Student: The target is a bacterial DUF6434 domain-containing protein: MEKFDWHKNPIDDYTIITDSYKTTQNVRRYFKSKFGESFKFDRTFMDWMKNATGLTMADAAQEWIRRQASK

The starting nanobody, numbered sequentially, is: QVQLVETGGGLVQAGGSLRLSCVASGGISSIRSVGWFRQAPGKERDFVAGIRWDGGNAYYQDSVKGRFTISRDNAKNTVYLQMNSLKPEDTAVYYCKAASRGFGRKSDYGTVWGRGTLVTVSS

In silico complex, binder last:
Amino acid sequence: MEKFDWHKNPIDDYTIITDSYKTTQNVRRYFKSKFGESFKFDRTFMDWMKNATGLTMADAAQEWIRRQASK
Amino acid sequence: QVQLVETGGGLVQAGGSLRLSCVASGGISSIRSVGWFRQAPGKERDFVAGIRWDGGNAYYQDSVKGRFTISRDNAKNTVYLQMNSLKPEDTAVYYCKAASRGFGRKSDYGTVWGRGTLVTVSS
Repeated sequence: MEKFDWHKNPIDDYTIITDSYKTTQNVRRYFKSKFGESFKFDRTFMDWMKNATGLTMADAAQEWIRRQASK
Repeated sequence: QVQLVETGGGLVQAGGSLRLSCVASGGISSIRSVGWFRQAPGKERDFVAGIRWDGGNAYYQDSVKGRFTISRDNAKNTVYLQMNSLKPEDTAVYYCKAASRGFGRKSDYGTVWGRGTLVTVSS
């Protein structure tokens, strides 16, 4: 079917976050490629991702940067 | 800089159809995906449908699957949202959003929103 497979499909900056989004190792690899191997989700960012349907993965990366700046 | 204009909104009876257009101008070669969102009064903006420029893959919120179709016409630099079997709960201002490689001088990523078009579905 035409669903995005969050476990296997390639993720790039323009990947649209769908309602089937899961925080998978594939997703973690995307963020580690952006921010380094030390990247870790926290609970609040995980929750934000689940409500980010329609935004892109690069939008999510920018939100993570914003959250780090406000700590 | 990419600019987006939505057209095609209006008043329609429940069960009817509308086609929305999102016309892109400016740095259109940089567009990589486009999404449609909607905002009903007093609610947050919700995702409706999105399409990737490469490969043309389309994605839909579950509530619109089978009723709405997103498509693009490269010759006209336009993304369409065909809305069939409309319901009163589809009433909202509809916005398109483009995700692009870098707007401005040094950004690797950028987004732009249109100003919206109102869709009203009467019972």

Tutor: All structures and binding effects here are computed estimates, untested by experiment.

Student: In the first round, how's binding affected by p.Arg101Phe?

Tutor: Very negatively, the prediction says. Arg101 in CDR3 only grazes target Tyr14, yet phenylalanine leaves no reliable pose. That faint contact doesn't explain the loss.

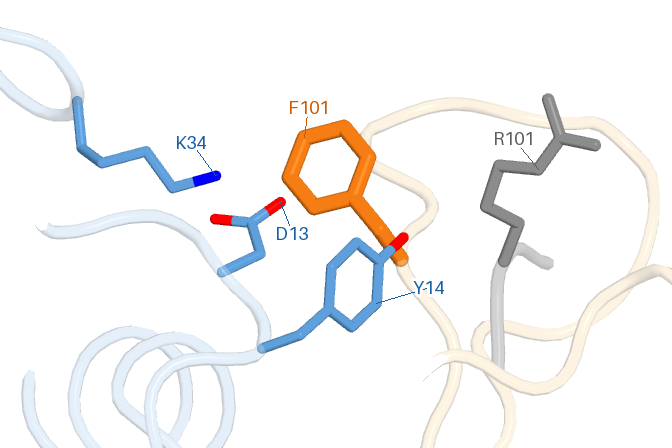
p.Arg101Phe overlaid on the earlier pose, with the old side chain gray, the new one orange, and target Asp13, Tyr14 and Lys34 blue. Here and below, any dashes link polar atoms that lie close in one sampled model; some don't hold up in repeat predictions, and the text doesn't count them.

Student: How would you characterise the impact of p.Gly50Trp on the bound state?

Tutor: The modelled bound state is destabilised. Gly50 in CDR2 hardly reaches target Ile16, whereas tryptophan meets Phe4, Thr15 and Ile16. Other contacts appear, but binder Arg52 leaves target Tyr14 and binder Tyr59 leaves target Ile16, suggesting that the bulk displaces its neighbours.

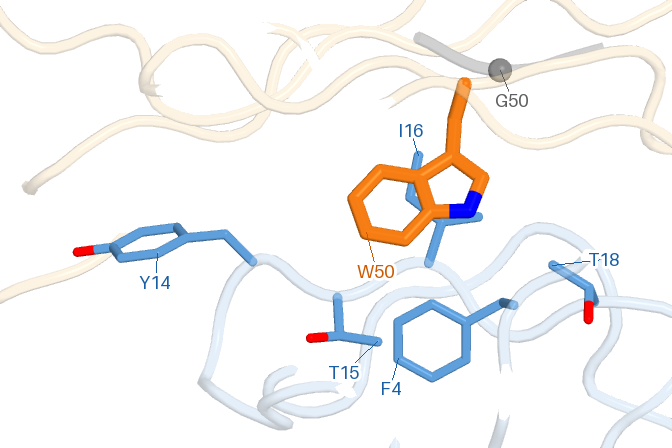
p.Gly50Trp beside target Phe4, Thr15 and Ile16.

Student: Any binding benefit from p.Tyr109Ser?

Tutor: None; it's a large predicted liability. Tyr109 in CDR3 rests against target Tyr14, Ala58, Asp59 and Gln62 and hydrogen-bonds to Thr56 and Asp59. Serine gives no dependable pose, probably because it lacks the ring's surface and reach.

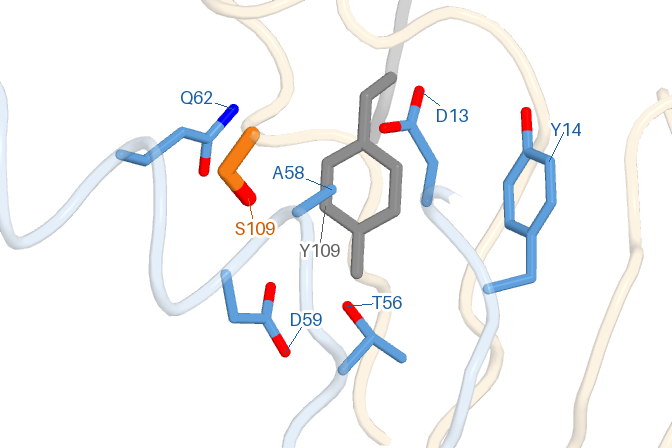
p.Tyr109Ser overlaid on the earlier pose, with target Tyr14, Thr56 and Asp59.

Student: Tell me whether p.Arg52Lys binds better or worse than the current lead.

Tutor: Far worse, as modelled. Arg52 in CDR2 forms a salt bridge with target Asp12, lies against Tyr14 and hydrogen-bonds to Thr15. Lysine is also positive but yields no convincing pose, so charge alone seems insufficient.

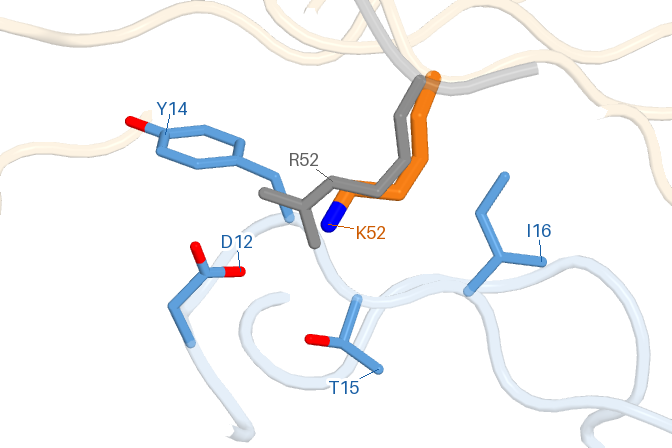
p.Arg52Lys with target Asp12, Tyr14 and Thr15.

Student: How's binding affected by p.Tyr59Phe?

Tutor: Negatively, in the prediction. Either ring at this CDR2 position contacts target Phe4, Ile16 and Thr18, so the contacts don't reveal why losing the hydroxyl matters. The starting design remains the current lead.

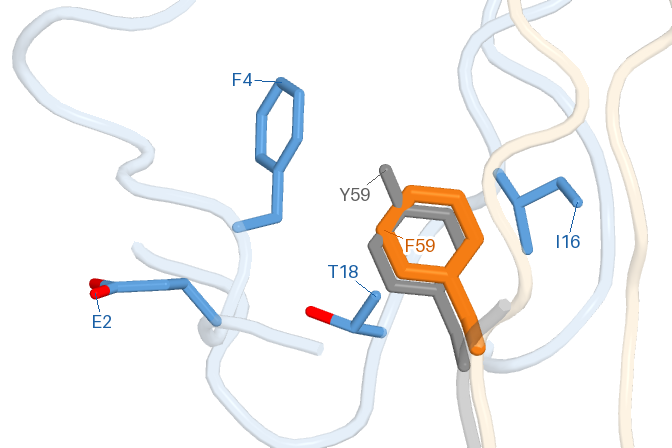
p.Tyr59Phe near target Phe4, Ile16 and Thr18.

Student: What does p.Lys97Arg do to the bound state?

Tutor: It's predicted to stabilise it, and this becomes the current lead. Both side chains form a salt bridge from CDR3 to target Asp59. Arginine's longer reach and broader charged group may suit that pairing better.

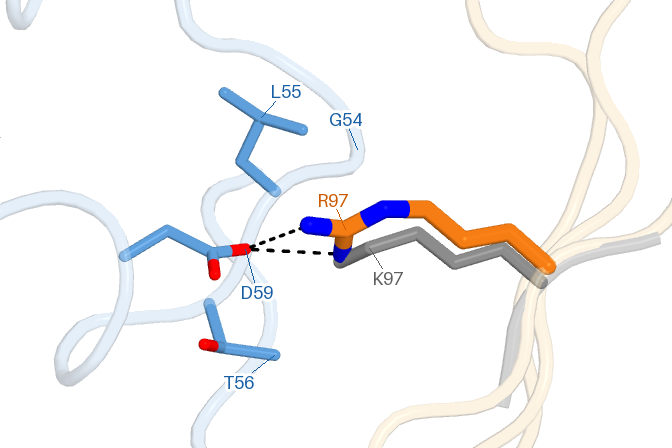
p.Lys97Arg beside target Leu55 and Asp59.

Student: Any binding benefit from p.Gly110Tyr?

Tutor: Yes, a predicted benefit, and it's carried forward with Arg97. Neither residue at this CDR3 position keeps a consistent contact with the target. Tyrosine might restrain the loop, but the contacts offer no explanation.

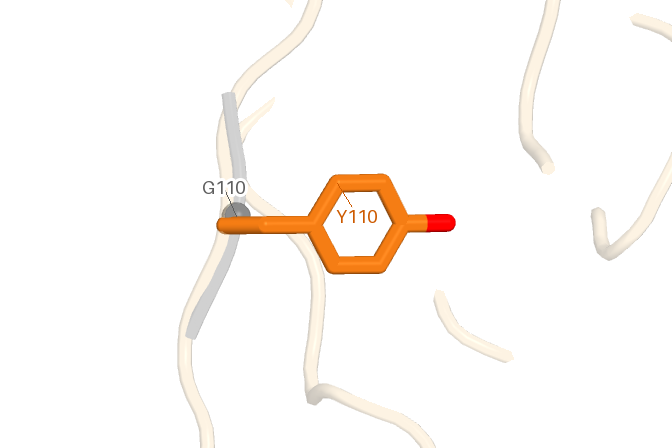
p.Gly110Tyr, with no target residue close enough to draw.

Student: Does p.Arg97Ile leave binding better or worse than the current lead's?

Tutor: Much worse, by prediction. Short, nonpolar isoleucine cannot replace the salt bridge to target Asp59, which may be why no trustworthy pose emerges.

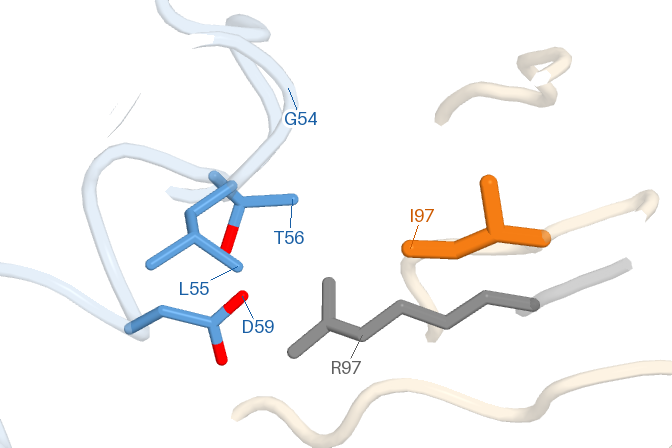
p.Arg97Ile with target Leu55 and Asp59.

Student: How's binding affected by p.Arg32Phe?

Tutor: The computed effect is strongly negative. Arg32 in CDR1 leans on target Tyr14, and phenylalanine extends this to Asp13 and Ala58. However, binder Tyr109 leaves target Tyr14 and switches its hydrogen bonds from target Thr56 and Asp59 to Asp13 and Lys34. The added packing apparently disturbs a more valuable arrangement.

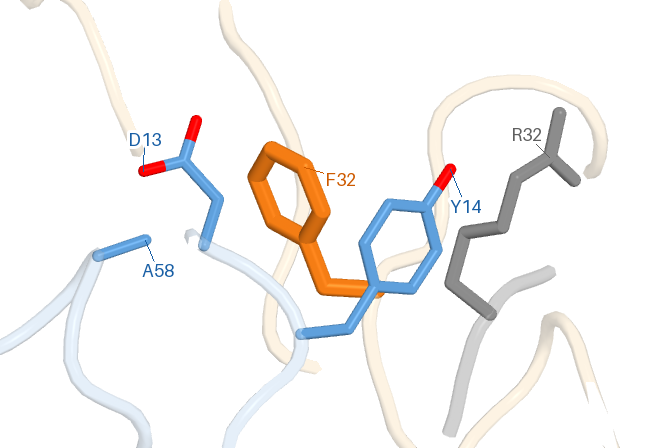
p.Arg32Phe near target Asp13, Tyr14 and Ala58.

Student: How would you characterise the bound state with p.Arg97His?

Tutor: Greatly destabilised, in the model. The salt bridge to target Asp59 becomes a hydrogen bond, while binder Tyr109 loses its packing against target Tyr14 and its hydrogen bond to Thr56. Histidine, shorter and mostly neutral, seems a poor substitute for a positive charge.

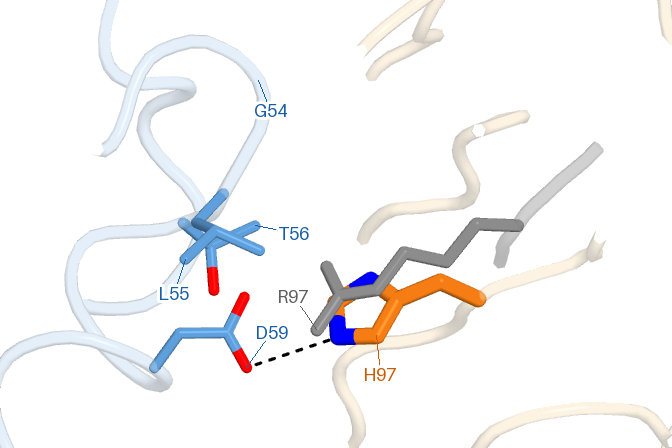
p.Arg97His beside target Thr56 and Asp59.

Student: Any binding benefit from p.Ser33Val?

Tutor: Yes, a benefit is predicted, and the mutation joins the current lead. Ser33 in CDR1 contacts target Ile16; valine also reaches Tyr14 and Thr56, its branched, nonpolar shape plausibly fitting this patch better. Binder Arg52 gains a hydrogen bond to the backbone of target Tyr14. Binder Arg101 now hydrogen-bonds to that tyrosine too, and forms a salt bridge with target Asp13.

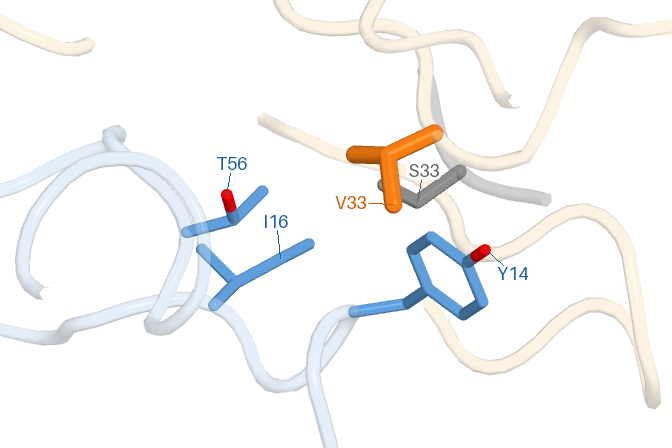
p.Ser33Val with target Tyr14, Ile16 and Thr56.

Student: On this new lead, does p.Arg52Lys bind better or worse?

Tutor: Again far worse, as predicted. Arginine holds target Asp12 and Tyr14, backbone included, whereas lysine merely brushes Tyr14 and Thr15. Arginine's flat guanidinium group probably combines charge, hydrogen bonding and packing in a way lysine cannot.

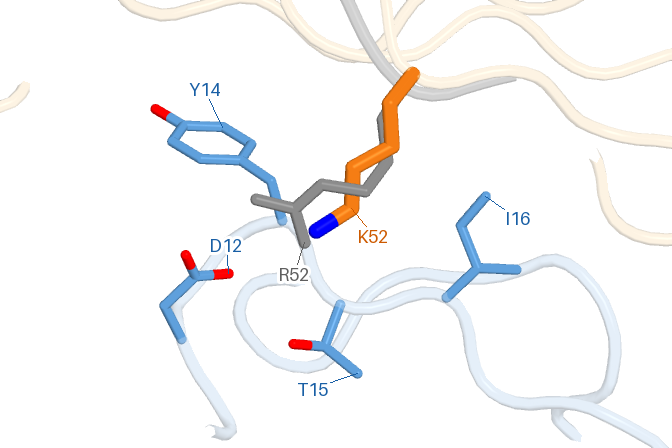
p.Arg52Lys beside target Asp12, Tyr14 and Thr15.

Student: How's binding affected by p.Arg101His?

Tutor: It's expected to suffer badly. Histidine loses the salt bridge to target Asp13 and the hydrogen bond to Tyr14, which it now only skims. Binder Arg52 and Tyr109 also lose interactions with that tyrosine. A new salt bridge between binder Asp62 and target Lys3 apparently can't compensate.

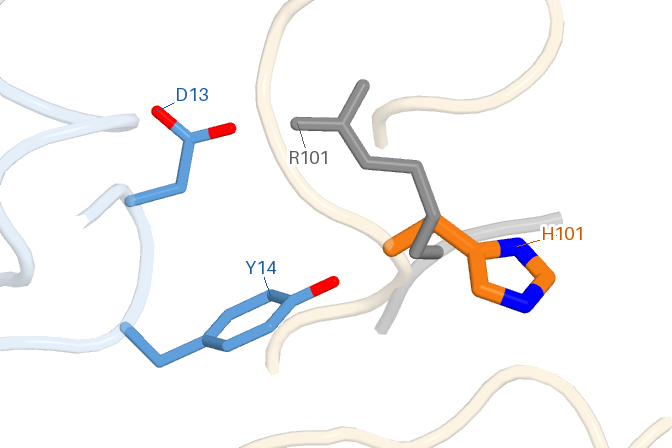
p.Arg101His near target Asp13 and Tyr14.

Student: What's the impact of p.Gly50Ile on the bound state?

Tutor: A large predicted destabilisation. Isoleucine settles against target Ile16, which glycine scarcely reaches. But binder Val33 loses target Thr56, and binder Arg52 loses its salt bridge to target Asp12 and its packing against Tyr14. Crowding is a likely cause.

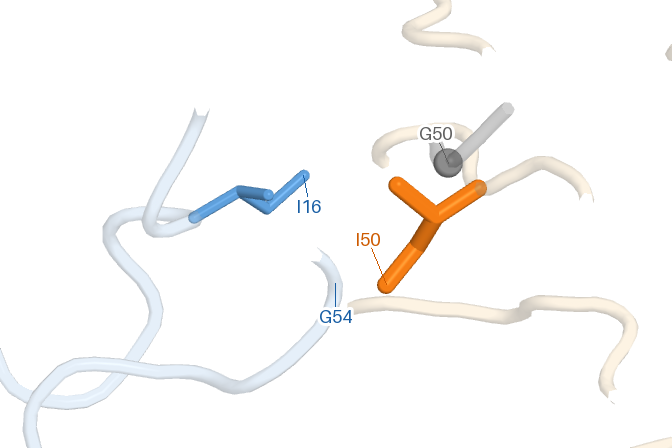
p.Gly50Ile with target Ile16 and Gly54.

Student: Any binding benefit from p.Arg52Phe?

Tutor: None. It's a severe liability in the model, with no credible pose. A phenyl ring could in principle lie against target Tyr14, but it can neither hydrogen-bond to that backbone nor pair with Asp12.

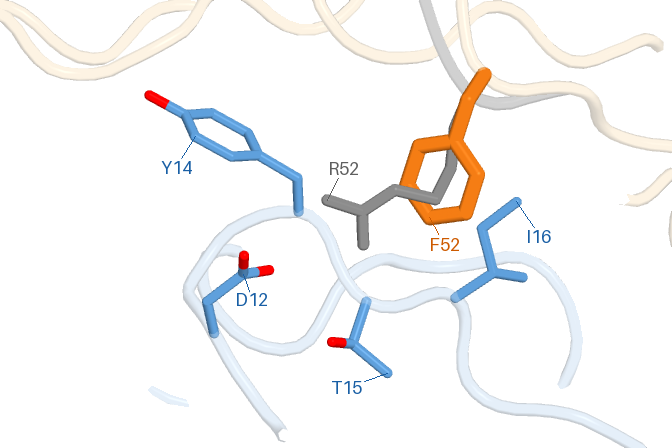
p.Arg52Phe beside target Asp12 and Tyr14.

Student: Tell me whether p.Gly50Phe binds better or worse than the current lead.

Tutor: Far worse, in the prediction. The ring makes fuller contact with target Ile16 than glycine does, but binder Val33 and Arg52 lose their packing against target Thr56 and Tyr14, respectively. Filling this space again seems to cost the neighbours.

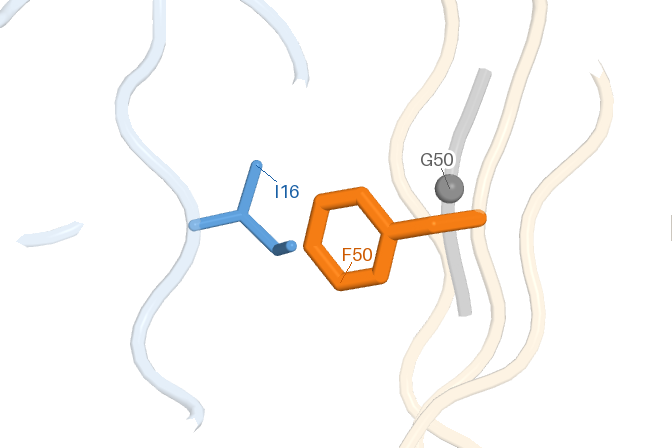
p.Gly50Phe near target Ile16.

Student: How's binding affected by p.Tyr109Glu?

Tutor: Very negatively, as computed. Glutamate keeps none of tyrosine's contacts, and its charge may be unwelcome near target Asp59. The pose shifts: binder Phe103 meets target Asp13, Lys34 and Phe35, while binder Arg101 loses its salt bridge.

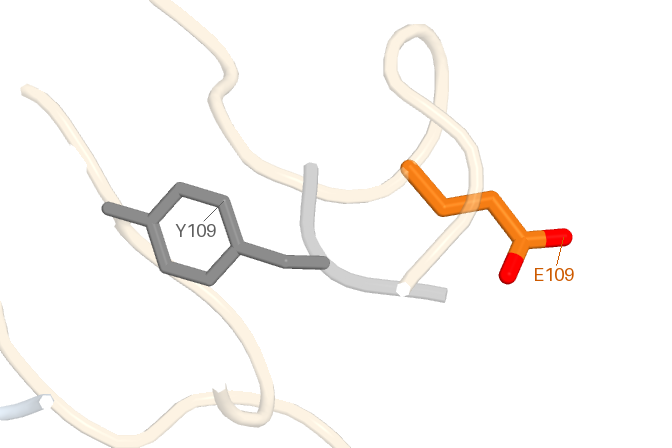
p.Tyr109Glu with the earlier binder overlaid on the new pose and no target residue close enough to draw.

Student: How would you characterise the bound state with p.Tyr59Phe on the current lead?

Tutor: Its predicted stability is essentially unaltered, so Tyr59 stays. Phenylalanine keeps the contacts with target Ile16 and Thr18 and adds Glu2. The same mutation is unfavourable in the starting design, so the hydroxyl's value seems to depend on context.

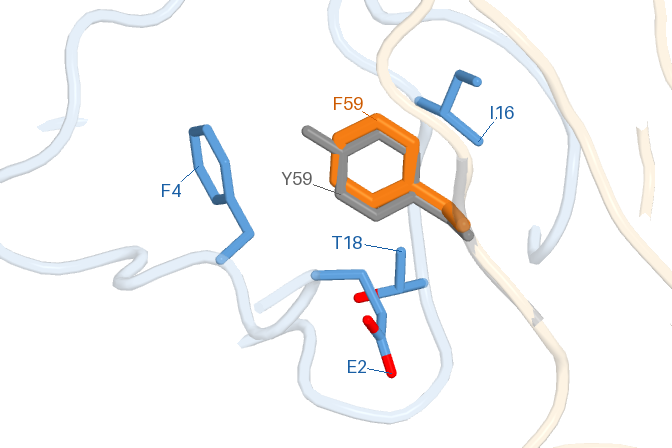
p.Tyr59Phe with target Glu2, Ile16 and Thr18.

Student: Which design is best overall?

Tutor: The one carrying p.Ser33Val+p.Lys97Arg+p.Gly110Tyr. It's predicted to bind far better than the start, with a confidently modelled interface. Its sequence is: QVQLVETGGGLVQAGGSLRLSCVASGGISSIRVVGWFRQAPGKERDFVAGIRWDGGNAYYQDSVKGRFTISRDNAKNTVYLQMNSLKPEDTAVYYCRAASRGFGRKSDYYTVWGRGTLVTVSS

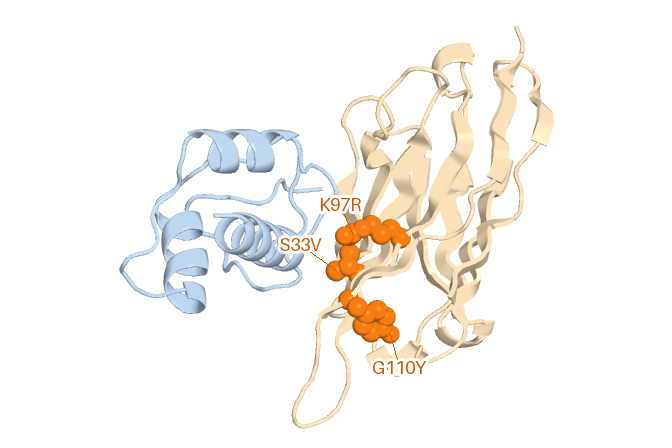
The final complex, with the target pale blue, the binder pale orange and the mutated side chains as orange spheres.

Student: So what does this target want from a binder?

Tutor: The predictions favour arginines facing its aspartates: binder Arg52, Arg97 and Arg101 pair with target Asp12, Asp59 and Asp13, respectively. They also favour small, nonpolar valine at binder position 33, against target Tyr14, Ile16 and Thr56, and tyrosine at binder position 109, offering both a packing surface and hydrogen bonds.

Elsewhere on the binder, tyrosine is the safer ring at 59, and it beats glycine at 110 for reasons the contacts don't show. The predictions argue against replacing those arginines or Tyr109, and against putting phenylalanine at 32 or bulk at Gly50, where extra local contact comes with losses in the network around target Tyr14.